Minibinder design against a DUF6593 domain-containing protein

The target was a DUF6593 domain-containing protein from Agaricales.

Target sequence: MYFTNPFESWSEGGQGQSAHQVWSGSHPPPSVFGALPYPSDASAFTTFYFTSFNPNILNCTVVGPQAQVYYRIVTDNHMPGYTVLKNAEGKNVSLIEWQTHPMIEIRGLLTKQHVRTWLGLTSDKSSRTMTVRGMGYTWAPRDKSINLYAGGPRNPTFLARVTRANGAVTLDMTPDAIQLGLLDSVVAAAFLLQCGRNID

Starting binder sequence: GEVRLELPNGLVLEVDADAFPGTPYWWVELYRRKPDGELRELLPSPNIVSVEDNIITLRDYRGNTYRVPATPEDSERLRRALQ

All structures and binding effects described here were inferred by computation, and none was measured.

Step 1. Applied to the starting binder, Y61F was predicted to favor binding. In a binder loop, Y61 had rested against target G81, Y82, E97 and Q99 and hydrogen-bonded to the G81 backbone. Phenylalanine kept that packing and gave up the bond, which suggested that the hydroxyl had not repaid the cost of removing it from water. The variant became the incumbent, the design on which the next mutation was made.

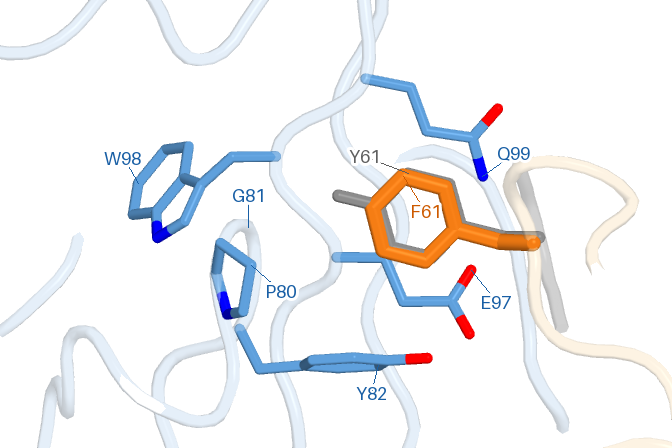
Y61F near target G81, Y82, E97 and Q99, with the old side chain in gray, the new one in orange and target residues in blue. In every panel, a dashed line is a polar contact in that particular model; the discussion ignores those that don't recur across predictions.

Step 2. The binder with S45T was a weaker predicted hit than the incumbent. Binder loop residue S45 had touched target L95 and hydrogen-bonded to target E105 and K112. Threonine kept these partners, bonding to K112 through backbone. Elsewhere, binder E2 gained a salt bridge to target R107 and binder W27 lost contact with target I106. The extra methyl group may have crowded a tight site, and serine stayed.

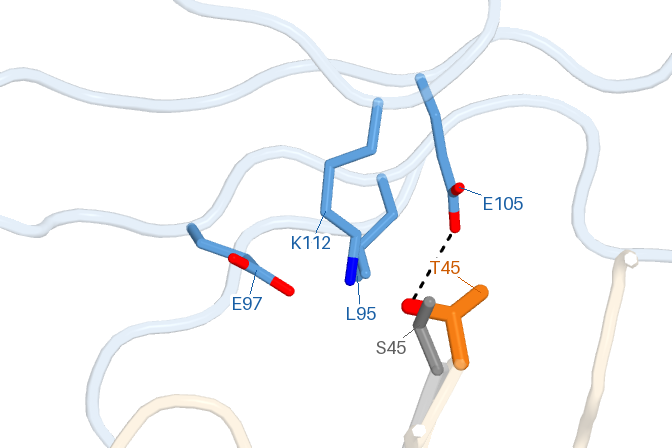
S45T with target L95, E97, E105 and K112.

Step 3. Set against the incumbent, the E29R variant was predicted to bind far more weakly. On the binder's third strand, E29 had formed a hydrogen bond with target N92 and a salt bridge with target R107. The arginine variant could not be placed reliably on the target, plausibly because the charge reversal turned attraction to R107 into repulsion. The mutation was dropped.

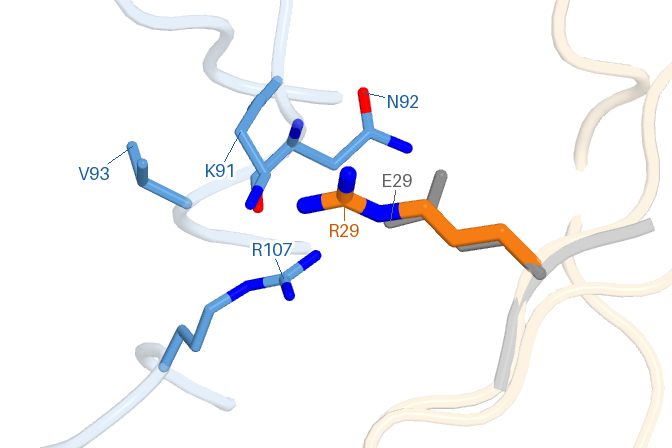
E29R laid onto the earlier design's pose, beside target K91, N92, V93 and R107.

Step 4. After F20Q, the modelled interface was much less stable than the incumbent's. The ring of F20, in a binder loop, had lain against target I106, R107, L110 and T111. With glutamine, no dependable binding arrangement emerged. A flexible, polar amide probably could not replace the broad surface that a ring offered this patch, and the incumbent stood.

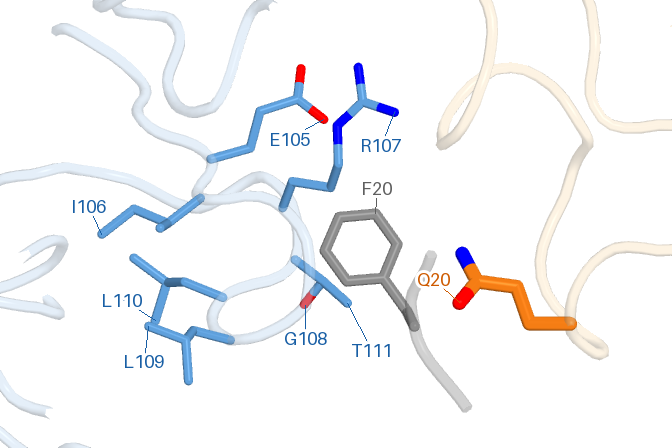
F20Q superimposed on the earlier design's pose, with target I106, R107, L110 and T111.

Step 5. F20Y was worth a look, because it improved predicted binding over the incumbent. Tyrosine preserved the ring's contacts with target R107, L110 and T111, packed against target E105 and G108 in place of I106, and added a hydrogen bond to E105. The likely benefit was a hydroxyl that found a partner while the aromatic surface remained. The mutation was carried forward alongside Y61F.

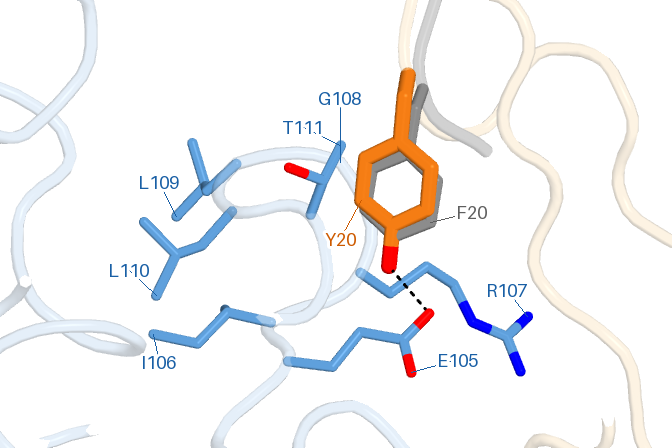
F20Y beside target E105, I106, R107, G108, L110 and T111.

Step 6. When the binder underwent P44S, its complex was expected to form far less readily than the incumbent's. Binder loop residue P44 had nestled against target M79, Y82 and L95. Serine retained only L95 from this group and hydrogen-bonded to target N92, and the binder shifted on the target. Proline probably supplied both a nonpolar surface for this hydrophobic patch and stiffness for the loop. It was retained.

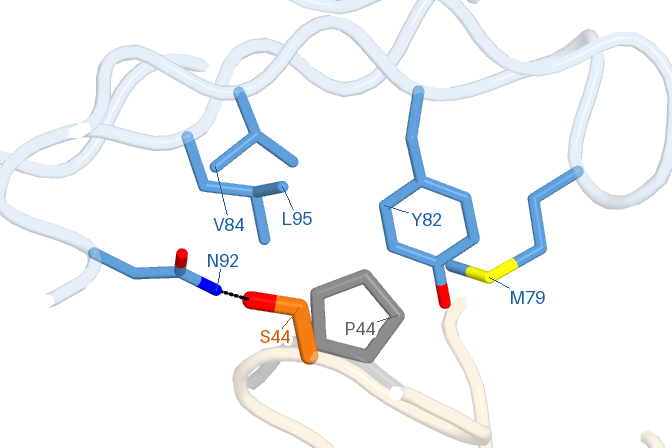
P44S among target M79, Y82, V84, N92 and L95.

Step 7. Applied to the incumbent, F61Y disfavored binding in the prediction. This reversion restored the hydrogen bond to the backbone of target G81, while the ring still met target G81, Y82, E97 and Q99. The result agreed with step 1, now with Y20 in the binder: an added hydrogen bond was not necessarily a net gain. F61 stayed.

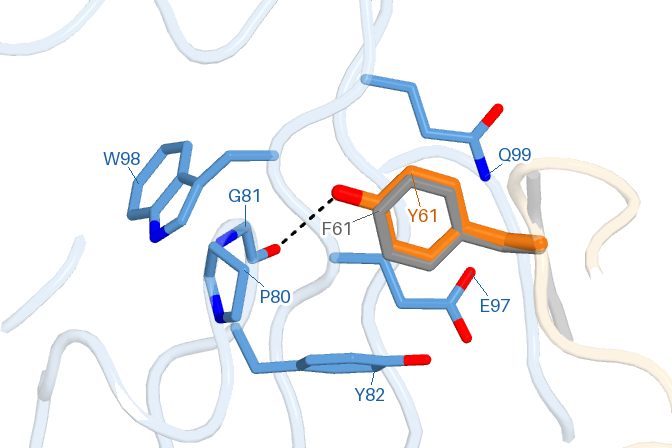
F61Y with target G81, Y82, E97 and Q99.

Step 8. The binder with E41V was computed to be a much weaker hit than the incumbent. From the binder's fourth strand, E41 had touched target M79, formed a salt bridge with target K86 and hydrogen-bonded to target N92. Valine kept only the M79 contact. Losing the polar interactions probably contributed, and a new salt bridge between binder E14 and target R107 did not make up the difference. The mutation was discarded.

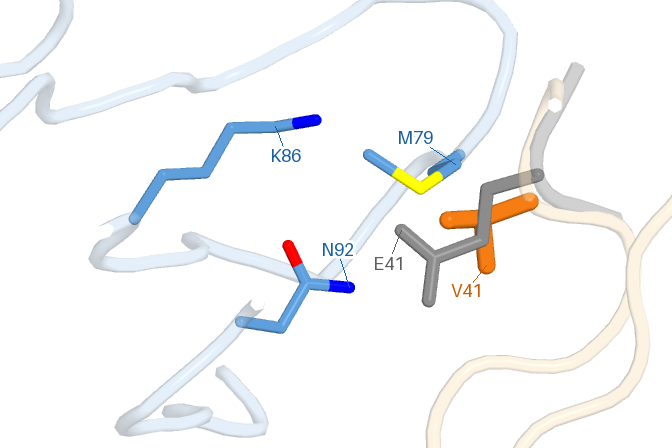
E41V with target M79, K86 and N92.

Step 9. Compared with the incumbent, the F61I variant was modelled as binding far more weakly. Isoleucine still reached target G81, Y82 and E97 but no longer Q99, and neighboring binder R62 lost its hydrogen bond to the backbone of target P80. Hydrophobicity alone seemed insufficient here, with the reach and flat face of a ring perhaps helping to seat the loop. The incumbent was unchanged.

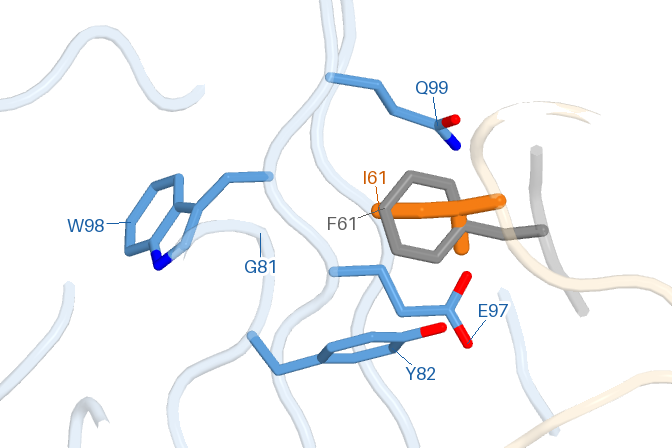
F61I near target G81, Y82, E97, W98 and Q99.

Step 10. The interface after E41F was predicted to be less stable than the incumbent's. Phenylalanine lay against target M79, V84 and N92, and binder Y31 gained a hydrogen bond to N92. However, the glutamate's salt bridge to target K86 and its own hydrogen bond to N92 were gone. Broader packing apparently did not fully replace them, and E41 was kept.

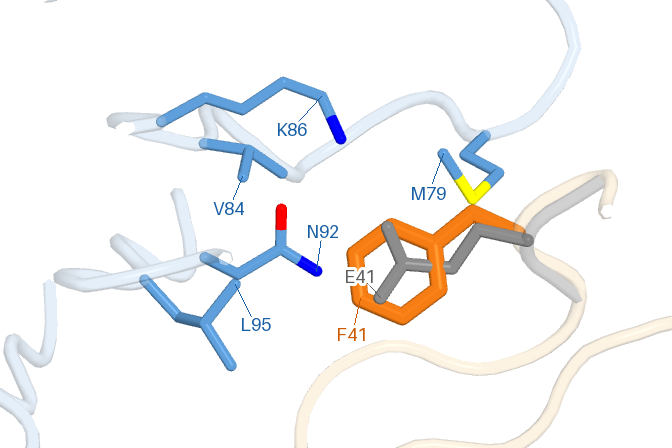
E41F among target M79, V84, K86, N92 and L95.

Step 11. E41A merited a look, because it impaired predicted binding relative to the incumbent. Alanine touched target M79 but lacked the polar links to target K86 and N92, while binder W27 picked up a contact with target L95. This again pointed to the value of the carboxylate, so E41 remained. The contacts did not explain why alanine cost less than valine.

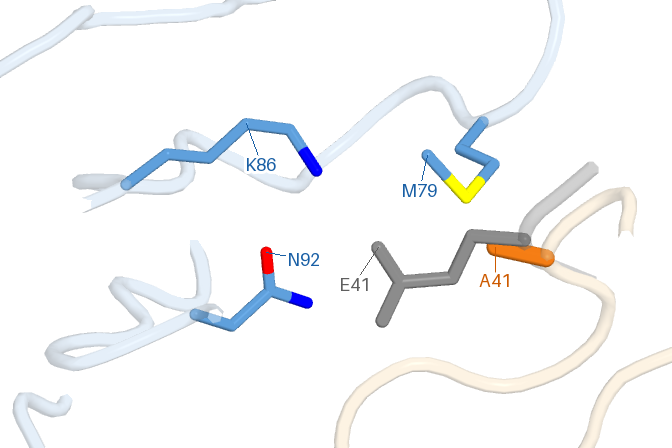
E41A beside target M79, K86 and N92.

Step 12. With W26H in the binder, the complex was expected to form more readily than the incumbent's. At this loop position, tryptophan and histidine alike only grazed target E105, so the contacts offered no explanation. An effect on the binder's own loop was possible but was not shown. H26 joined Y20 and F61 in the new incumbent.

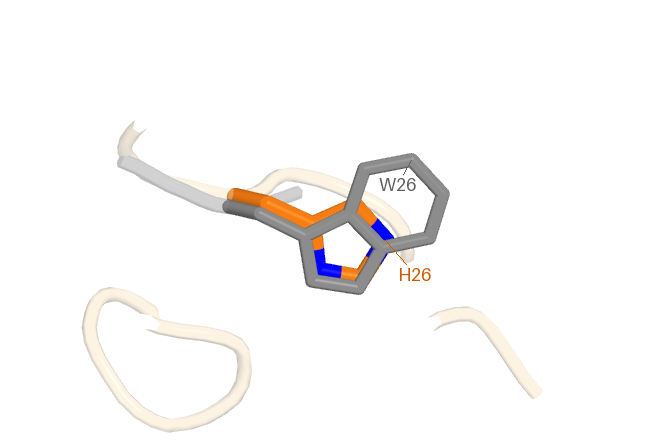
W26H, with no target residue close enough to be drawn.

Step 13. Applied to the incumbent, D36S was roughly neutral for predicted binding. Neither aspartate nor serine made a lasting contact with the target from this binder loop, which fitted the lack of an effect from removing the charge. The mutation was not carried forward.

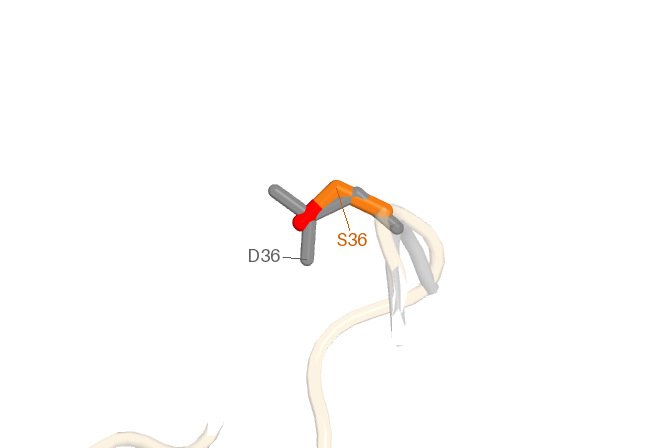
D36S, with no target residue near enough to appear.

Step 14. The binder with S45L was a far weaker predicted hit than the incumbent. Serine had sat against target L95 while hydrogen-bonding to target E105 and K112, whereas the leucine variant had no trustworthy placement on the target. Leucine was probably too bulky for the site, and its side chain could form no hydrogen bonds. S45 was kept.

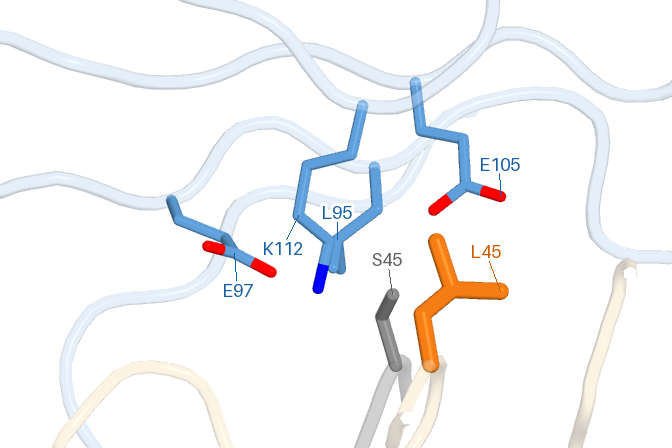
S45L near target L95, E97, E105 and K112.

Step 15. Against the incumbent, the Y20F variant was computed to bind more weakly. Binder Y20 had been hydrogen-bonding both to target E105 and to the backbone of target I106. Phenylalanine lost these bonds while packing against target I106, R107, L110 and T111, and binder W27 gained contacts with target V93 and I106. As in step 5, the comparison isolated the hydroxyl as useful, and Y20 stayed.

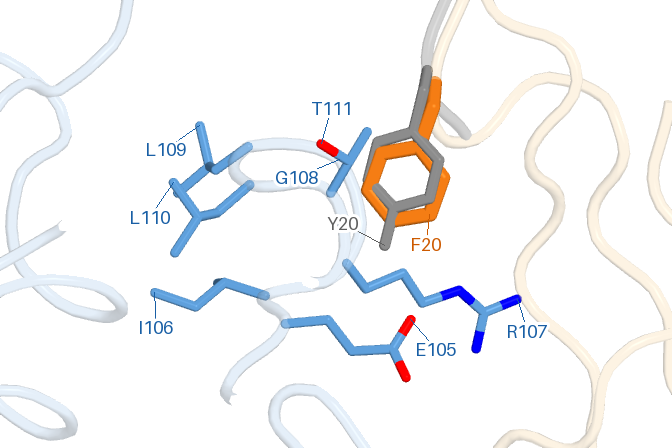
Y20F with target E105, I106, R107, L110 and T111.

Step 16. After S45E, the interface was predicted to be much less stable than the incumbent's. The variant settled into no reliable bound position, so its contacts could not be compared with those of serine. Glutamate would have brought a longer side chain and a negative charge close to target E105 and E97, and both may have hurt despite the nearby target K112. The mutation was dropped.

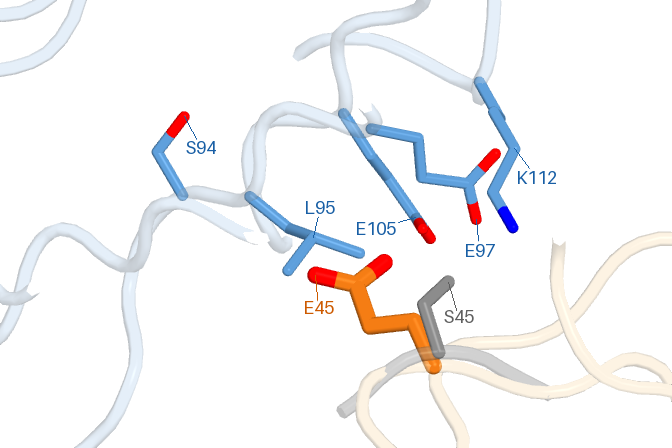
S45E laid onto the earlier design's pose, with target S94, L95, E97, E105 and K112.

Step 17. S45Q was of interest, because it greatly impaired modelled binding relative to the incumbent. Glutamine still touched target L95, hydrogen-bonded to target E105 and kept a backbone hydrogen bond with target K112, but binder E29 lost its salt bridge to target R107. Since even a neutral, polar replacement fared badly, size seemed the common problem at position 45, perhaps disturbing contacts farther away. The incumbent stood.

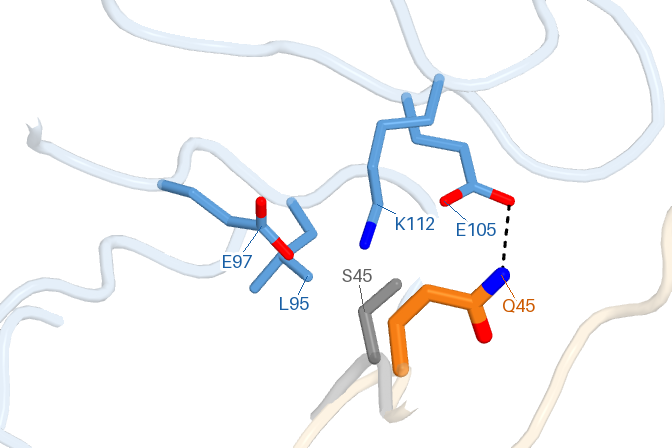
S45Q beside target L95, E97, E105 and K112.

Step 18. When the binder underwent Y20D, its complex was expected to form far less readily than the incumbent's. Tyrosine had covered target E105, R107, G108, L110 and T111, while aspartate gave no convincing bound structure. As with glutamine at this position, loss of the ring was the likely cause, possibly compounded by repulsion from E105. Y20 was retained.

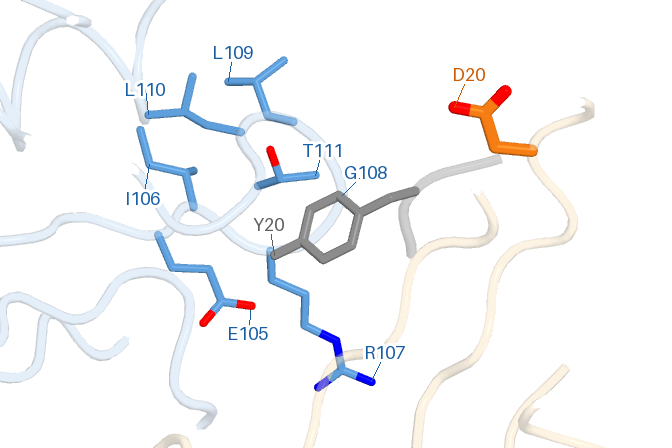
Y20D superimposed on the earlier design's pose, near target E105, R107, G108, L110 and T111.

The best design overall was the incumbent from step 12, which carried F20Y, W26H and Y61F. It was predicted to bind far better than the starting binder, and its interface was modelled with confidence.

Final binder sequence: GEVRLELPNGLVLEVDADAYPGTPYHWVELYRRKPDGELRELLPSPNIVSVEDNIITLRDFRGNTYRVPATPEDSERLRRALQ

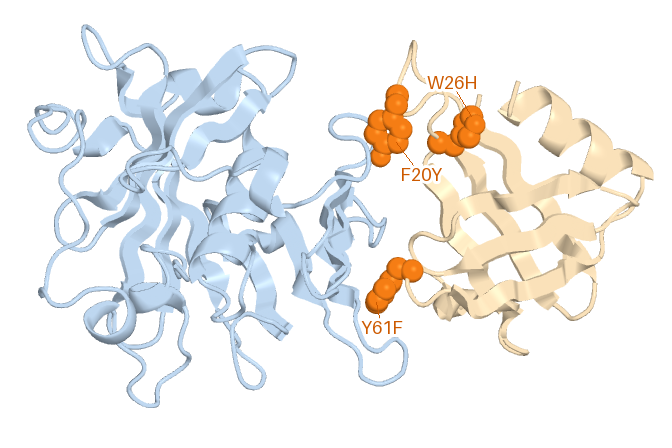
The whole final complex, with the target in pale blue, the binder in pale orange and the side chains that differ from the start as orange spheres.

For this target, the predictions favored aromatic rings at binder positions 20 and 61. Position 20 did best with tyrosine, which covered the target loop around R107 to T111 and hydrogen-bonded to target E105 and the I106 backbone. Position 61 did best with phenylalanine against target G81, Y82, E97 and Q99. The predictions also favored proline at 44 against target M79, Y82, V84 and L95, a small serine at 45 beside target E105 and K112, and glutamates at 29 and 41 opposite target R107 and K86, respectively. Histidine was preferred to tryptophan at 26 for no evident reason. Binder E2, D16, Y25, W27 and R62 also contacted the target in the final model, but were never varied.

The changes to avoid, according to the same predictions, were removing either ring, adding a hydroxyl at 61, trading the proline at 44 for serine, enlarging the side chain at 45, reversing the charge at 29 and making position 41 nonpolar.